The target is a WbqC family protein from a Bacteroidota bacterium.

Target sequence: MKVLPAFVWPPQSWVEIAQQERHFRVGYPARLPKGGYYTRYWLPEGRWLSIPVRHAQKHTPFLASWPPDSRWRTYHWRALLTLYGKAPFFYEWKPFLEYLYLEACLPTLQAFCDAILAELARLYGWTFYWSEEPPHTLGWPAREPTILVHLLRVGI

Starting minibinder sequence: MSEEELEELIAASEAFYEELAARLRASGNKRSTYLELMNEIQQFFNGKLGTRAIRKRKYKIIRDLGELFEELEN

A model of the two together, with the target as the first chain:
Amino acid sequence: MKVLPAFVWPPQSWVEIAQQERHFRVGYPARLPKGGYYTRYWLPEGRWLSIPVRHAQKHTPFLASWPPDSRWRTYHWRALLTLYGKAPFFYEWKPFLEYLYLEACLPTLQAFCDAILAELARLYGWTFYWSEEPPHTLGWPAREPTILVHLLRVGI
Amino acid sequence: MSEEELEELIAASEAFYEELAARLRASGNKRSTYLELMNEIQQFFNGKLGTRAIRKRKYKIIRDLGELFEELEN
């Protein structure tokens, strides 16, 4: 069973692989790399929304978190609302996004990613579980838009 | 899902969390155990599609377990 990288709001190429696999594992490398999609997602308007994971915790990805006074969730939510609030499917996603960013207060990167992937798994019919085995080292595009923007603009 | 089925699942999840917490407290390797428990949470709620209340319950359990883990690592 394939181990996919535990990307937050993954790019479409990741989703295409997940759609082919349907049943897979997710995980982290031993160290979170500089760049990539583990702690950030690309908006086609030309910017990253980045989660401010503490640098010291990049060597322990399953425990990675951020400073407790960080407002990154509010910043991400405001950016999504500003850019995509009028998108055709935003209203359908709004309750989940509000809960995820404003109410859930999930304590770690893994927990935040799990909530997203579980929602995607529900929509696409996947099953997955977490693995300590490092993910496949497939080449990923440098700046591929997050599946979230596609879902907000086009739907499934 | 009926309201009774939802209440039964929430009650079962409370007992489930208490079991996870006890295992984490007793473990000799908190980090390895924490990862194992995250997978058990995922499996416990697997197949509960479309139920917002159950998703919120899952996230609460994850939050509570994470807070416990941080407390135990101090």

Every structure and effect described here came from computational prediction, not from measurement.

## Step 1: S32K and K58Y

With S32K and K58Y, predicted binding was essentially unchanged. Binder position 32, in helix 2, only grazed the target's Glu132 as either serine or lysine. In helix 3, Tyr58 replaced a salt bridge to target Asp114 with a hydrogen bond and packing against Ala118, possibly an even trade. The starting design remained the parent sequence.

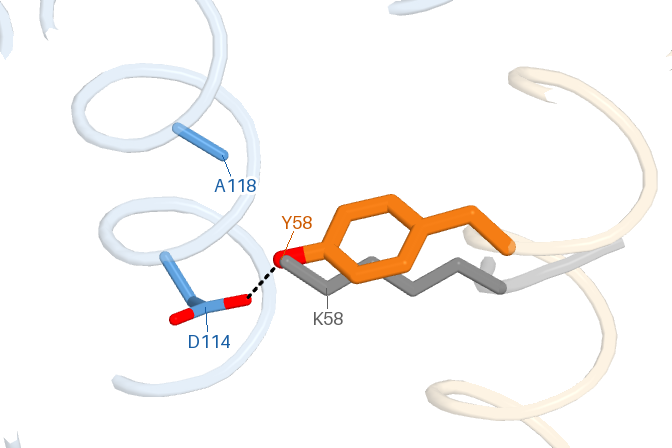
K58Y beside target Asp114 and Ala118, with the old side chain gray, the new one orange and target residues blue. Throughout, dashed lines are the polar contacts of just the one model drawn; the discussion ignores those that don't recur across predictions.

## Step 2: M38F and Q42R

The helix 2 substitutions M38F and Q42R were predicted to boost binding. Where Met38 had just brushed target Gln110, the broad ring of Phe38 packed against Gln110, Asp114 and Trp130. Arg42 kept glutamine's contact with target Phe128, adding a hydrogen bond to its backbone and a salt bridge to Asp114. Either substitution could have supplied the gain, and both entered the parent sequence.

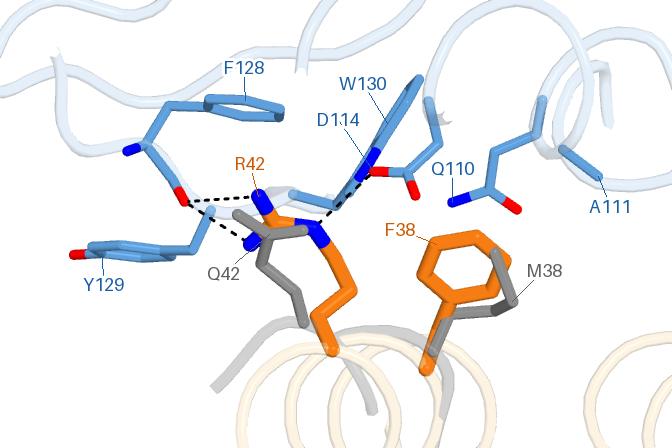
M38F and Q42R among target Gln110, Asp114, Phe128 and Trp130.

## Step 3: Y59F and I62L

A variant carrying Y59F and I62L in helix 3 scored below the parent sequence. Tyr59 had rested on the target's Leu106 and Ala115, whereas Phe59, lacking the hydroxyl, lay against Tyr99, Ala104 and Leu106. Binder position 62 made only marginal contact before and after. These conservative substitutions were dropped, and their separate effects remained unknown.

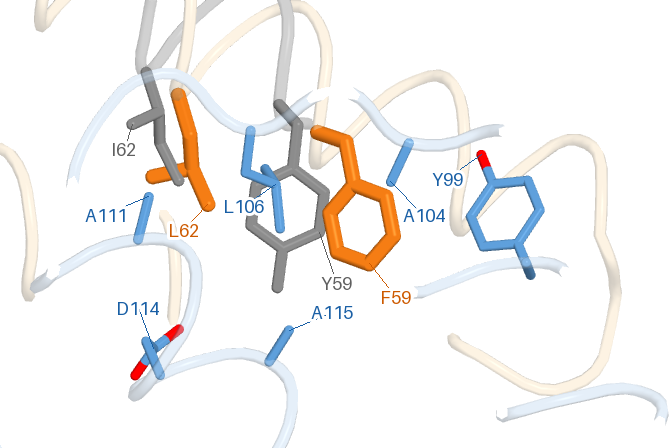
Y59F and I62L near target Tyr99, Ala104, Leu106 and Ala115.

## Step 4: Y34H and E70Y

Together, Y34H and E70Y were predicted to destabilize the complex. In helix 2, Tyr34 had covered the target's Leu63, a hydrophobic contact that the smaller, more polar histidine did not maintain. Tyr70 in helix 3 found no lasting partner, and binder Arg31 lost its salt bridge to target Glu132. Neither substitution was kept.

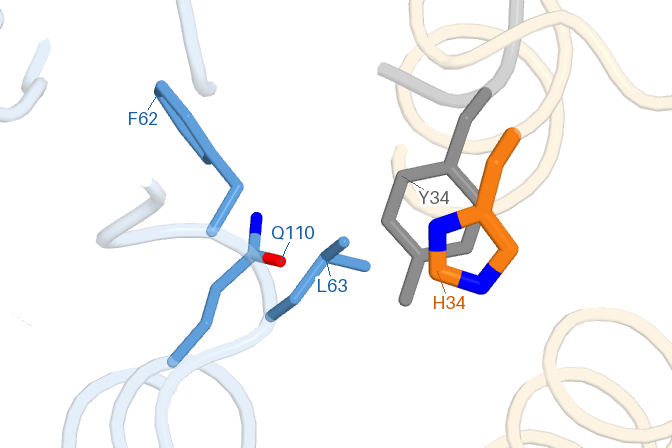
Y34H near target Phe62, Leu63 and Gln110.

## Step 5: R31Y and Y59F

When R31Y accompanied Y59F, predicted binding was reduced. Tyr31 in helix 2 lay against target Phe62 and Glu132 but could not reproduce arginine's salt bridge to the latter. Phe59 retained target Ala115 this time while again reaching Tyr99 and Ala104. The extra packing apparently did not compensate for removing a charge and a hydroxyl, and the parent sequence stood.

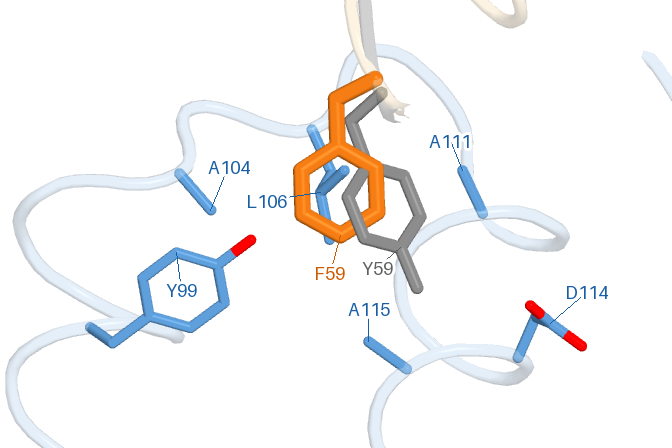
Y59F among target Tyr99, Ala104, Leu106 and Ala115.

## Step 6: R55H and F69K

The helix 3 pair R55H and F69K scored about level with the parent sequence and was not adopted. His55 stayed against target Tyr99 and added a hydrogen bond to it through the binder backbone. Lys69 still touched target Leu63, plausibly because lysine's hydrocarbon stem can stand in for part of a ring.

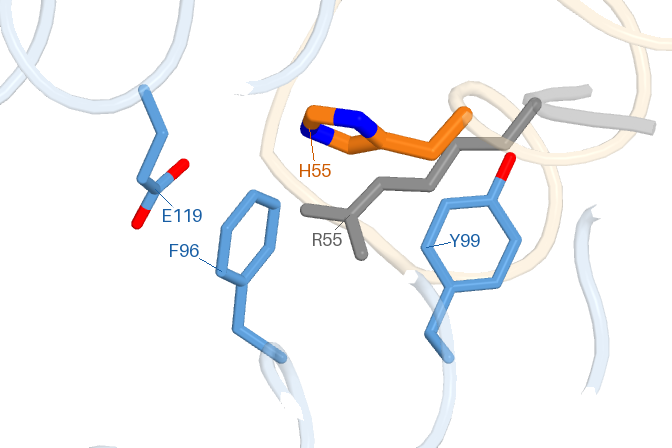
R55H beside target Phe96, Tyr99 and Glu119.

## Step 7: G66F

On its own, G66F was predicted to stabilize the complex greatly. Gly66 in helix 3 had no side chain to offer and scarcely reached target Leu63. Phenylalanine extended onto the target's Pro107 and Thr108, probably filling vacant space beside that loop, and aromatic rings generally pack well on proline. Binder Phe38 also gained contact with target Ala111, although Arg31 lost its salt bridge. G66F joined the parent sequence.

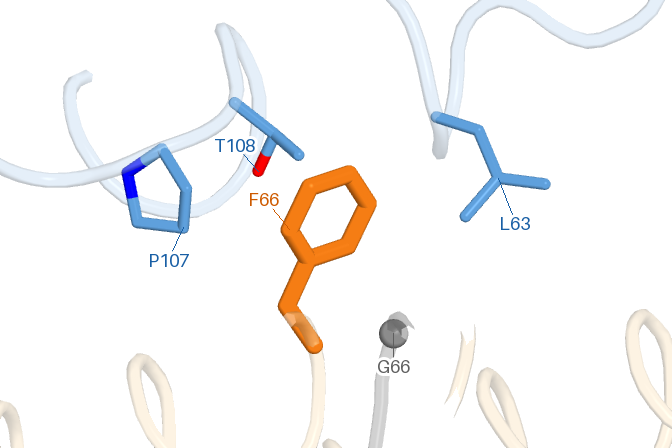
G66F with target Leu63, Pro107 and Thr108.

## Step 8: F38Q

The single substitution F38Q scored far below the parent sequence. Phe38 had fitted against the target's Gln110, Ala111, Asp114 and Trp130, while glutamine kept only a faint touch on Gln110. This step isolated position 38 and suggested that a flexible polar side chain could not replace the ring's broad packing surface. Phe38 stayed.

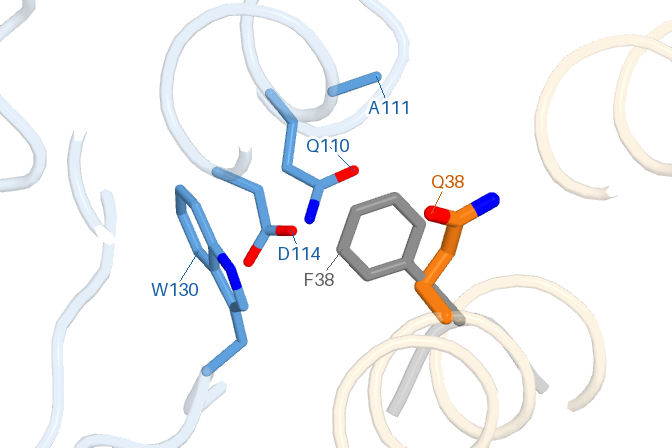
F38Q among target Gln110, Ala111, Asp114 and Trp130.

## Step 9: L49Q and I62K

The design with L49Q and I62K was predicted to bind much worse and was set aside. Both residues nevertheless gained contacts: Gln49, in a binder loop, leaned on target Arg122, and Lys62 formed a salt bridge with target Asp114. Those gains did not explain the result. The cost may have arisen elsewhere, since binder Arg31 and Tyr34 came away from target Leu63, and binder Arg42 from Trp130.

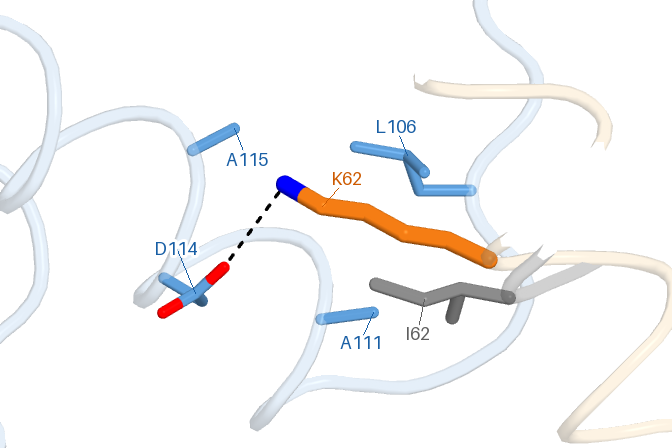
I62K near target Leu106, Ala111, Asp114 and Ala115.

## Step 10: L35S and Y59M

Combining L35S with Y59M was predicted to diminish binding sharply. In helix 2, the small, polar Ser35 gave up leucine's packing against target Phe62. Tyr59 by now made hydrogen bonds to target Asp114 and the Ala115 backbone, and methionine lost both while settling against Tyr99, Ala104 and Leu106. Either loss could have mattered, and the pair was discarded.

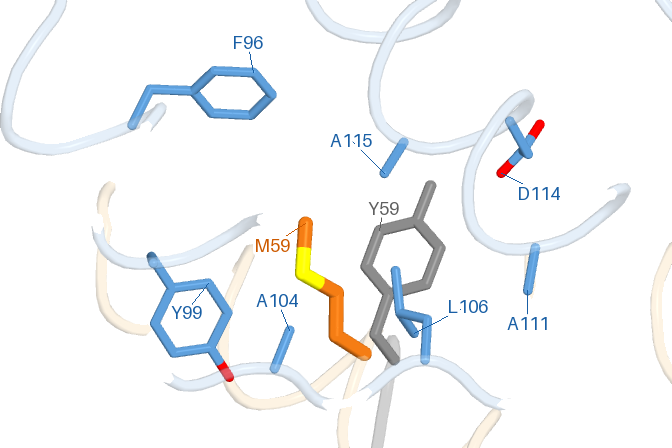
Y59M among target Tyr99, Ala104, Leu106, Asp114 and Ala115.

## Step 11: L35A and F38L

After L35A and F38L, predicted binding was greatly reduced. Ala35 no longer reached target Phe62, and Leu38 held none of the ring's contacts around target Gln110 and Trp130. Both replacements were hydrophobic, so this face of helix 2 seemed to need size and shape as well. The parent sequence was retained.

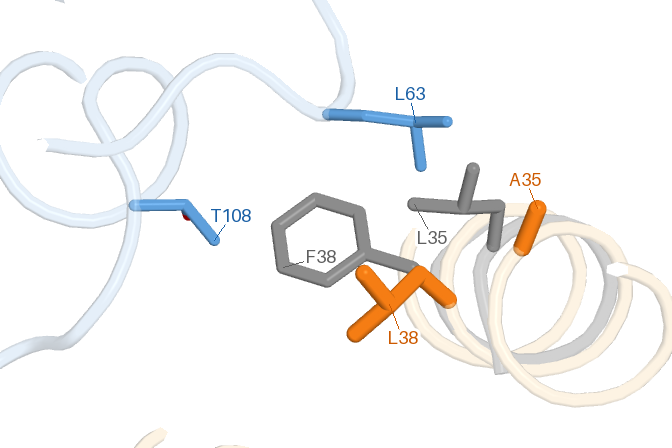
L35A and F38L with target Leu63 and Thr108, the old binder overlaid on the new pose.

## Step 12: L35E and F38M

At the same positions, L35E and F38M were predicted to destabilize the complex severely. Glu35 lost the packing against target Phe62 and brought a negative charge close to Glu132, probably causing repulsion. Met38 made no stable contact, and binder Arg42 lost its hold on target Phe128. Neither substitution went forward.

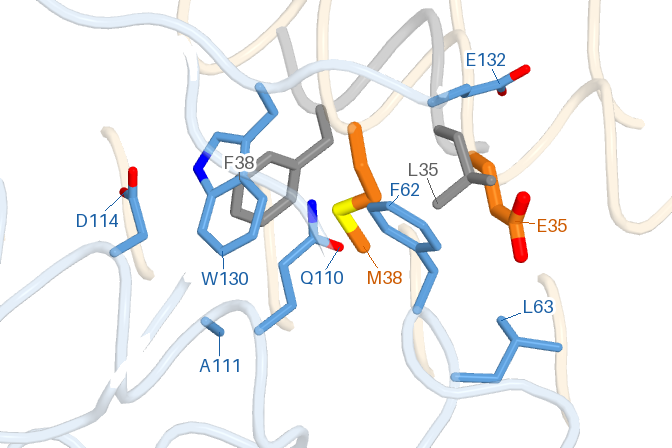
L35E and F38M near target Phe62, Gln110, Trp130 and Glu132.

## Step 13: Y59R and I62R

Introducing Y59R and I62R gave a design that scored far below the parent sequence and was rejected. The binder could not be placed reliably on the target, so no new contacts could be interpreted. Two long, charged side chains may have been a poor match for the nonpolar surface around target Leu106, Ala111 and Ala115.

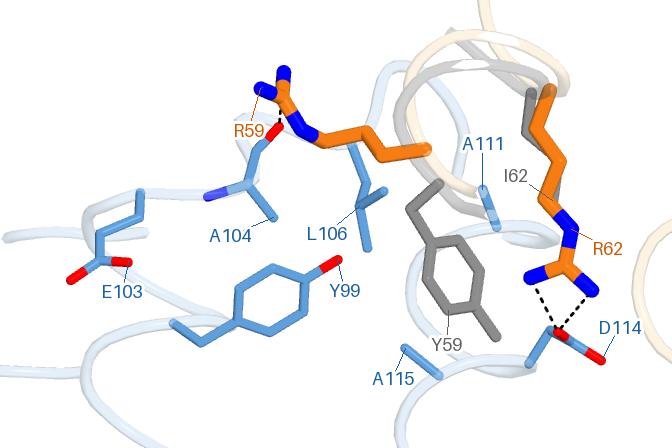
Y59R and I62R with target Leu106, Ala111, Asp114 and Ala115.

## Step 14: T51N and R63F

With T51N and R63F, predicted binding was improved. Binder loop position 51 had no persistent target contact in either form. In helix 3, Arg63 had hydrogen-bonded to the backbone of target Ala104 and touched Cys105 and Pro107, whereas Phe63 kept only Pro107. Another ring on that proline may have been favorable, but the contacts did not settle which substitution helped. Both were carried into the parent sequence.

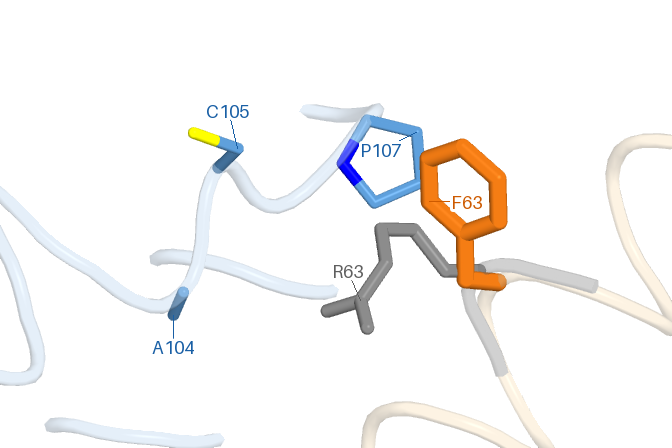
R63F beside target Ala104, Cys105 and Pro107.

## Step 15: L49F and R52F

The variant bearing L49F and R52F was predicted to bind worse. Both positions had been peripheral, but Phe49 now lay on target Ala118 and Arg122, and Phe52, in helix 3, on target Phe96 and Tyr99. Binder Arg55 lost its packing against those same two aromatic residues and sat near the like charge of target Arg122. The new rings may thus have displaced a useful neighbor, and they were not kept.

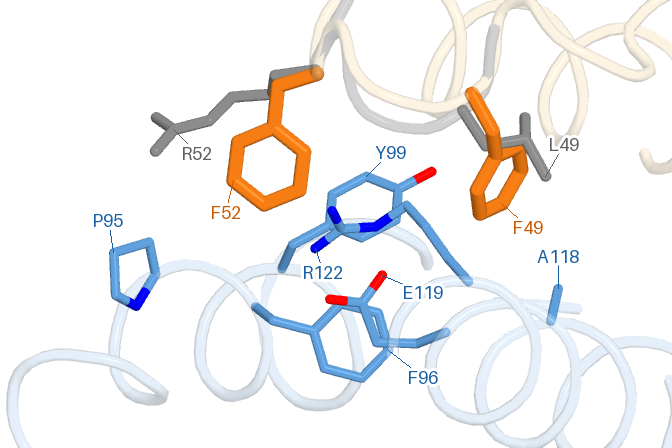
L49F and R52F near target Phe96, Tyr99, Ala118 and Arg122.

## Step 16: N39A and Y59E

N39A and Y59E left predicted binding about the same and were not adopted. In helix 2, Ala39 lost asparagine's hydrogen bond to the target's Trp130 backbone and touched Tyr129 instead. Glu59 exchanged tyrosine's bonds with target Asp114 and Ala115 for hydrogen bonds to Tyr99 and the Cys105 backbone. These may have compensated in a way that phenylalanine and methionine side chains could not.

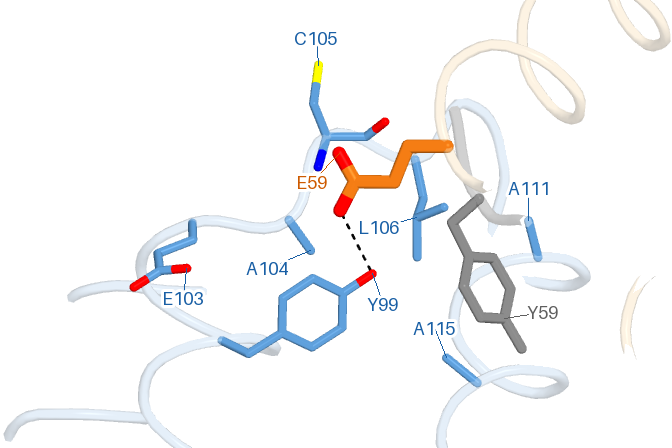
Y59E among target Tyr99, Ala104, Cys105 and Ala115.

## The resulting design and what the target favored

The best design came from step 14 and carried M38F, Q42R, T51N, R63F and G66F. It scored far above the starting design, and its interface was predicted with confidence.

Final sequence: MSEEELEELIAASEAFYEELAARLRASGNKRSTYLELFNEIRQFFNGKLGNRAIRKRKYKIIFDLFELFEELEN

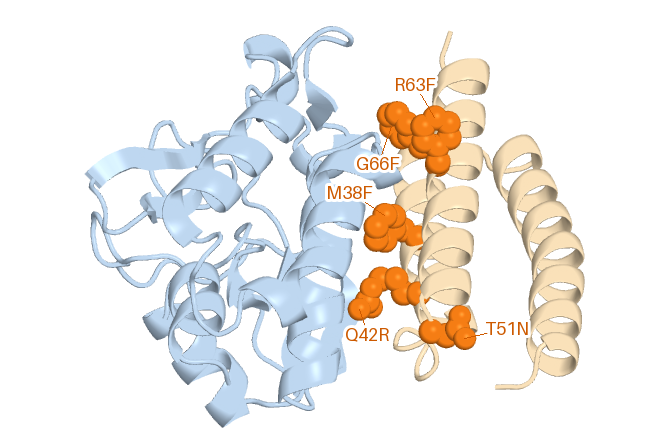
The whole final complex, with the target pale blue, the binder pale orange and side chains that differ from the start as orange spheres.

The predictions most clearly favored phenylalanine at binder positions 38 and 66, each tested alone. The first packed against target Gln110, Ala111, Asp114 and Trp130, and the second covered Pro107 and Thr108.

Evidence from paired substitutions was less direct. On helix 2, it favored Arg31 and the bulky Tyr34 and Leu35 around the target's Phe62 and Leu63, with Arg42 linking target Asp114 and the Phe128 backbone. On helix 3, it favored Phe63 against target Pro107 and a residue at position 59 that both packed and hydrogen-bonded, namely tyrosine, although glutamate was tolerated alongside N39A.

The predictions argued against smaller or more polar residues at binder positions 34, 35 and 38, an acid next to target Glu132, positive charge at binder position 62, and added rings at positions 49 and 52 together. New contacts, even salt bridges, did not ensure better predicted binding when existing packing was lost.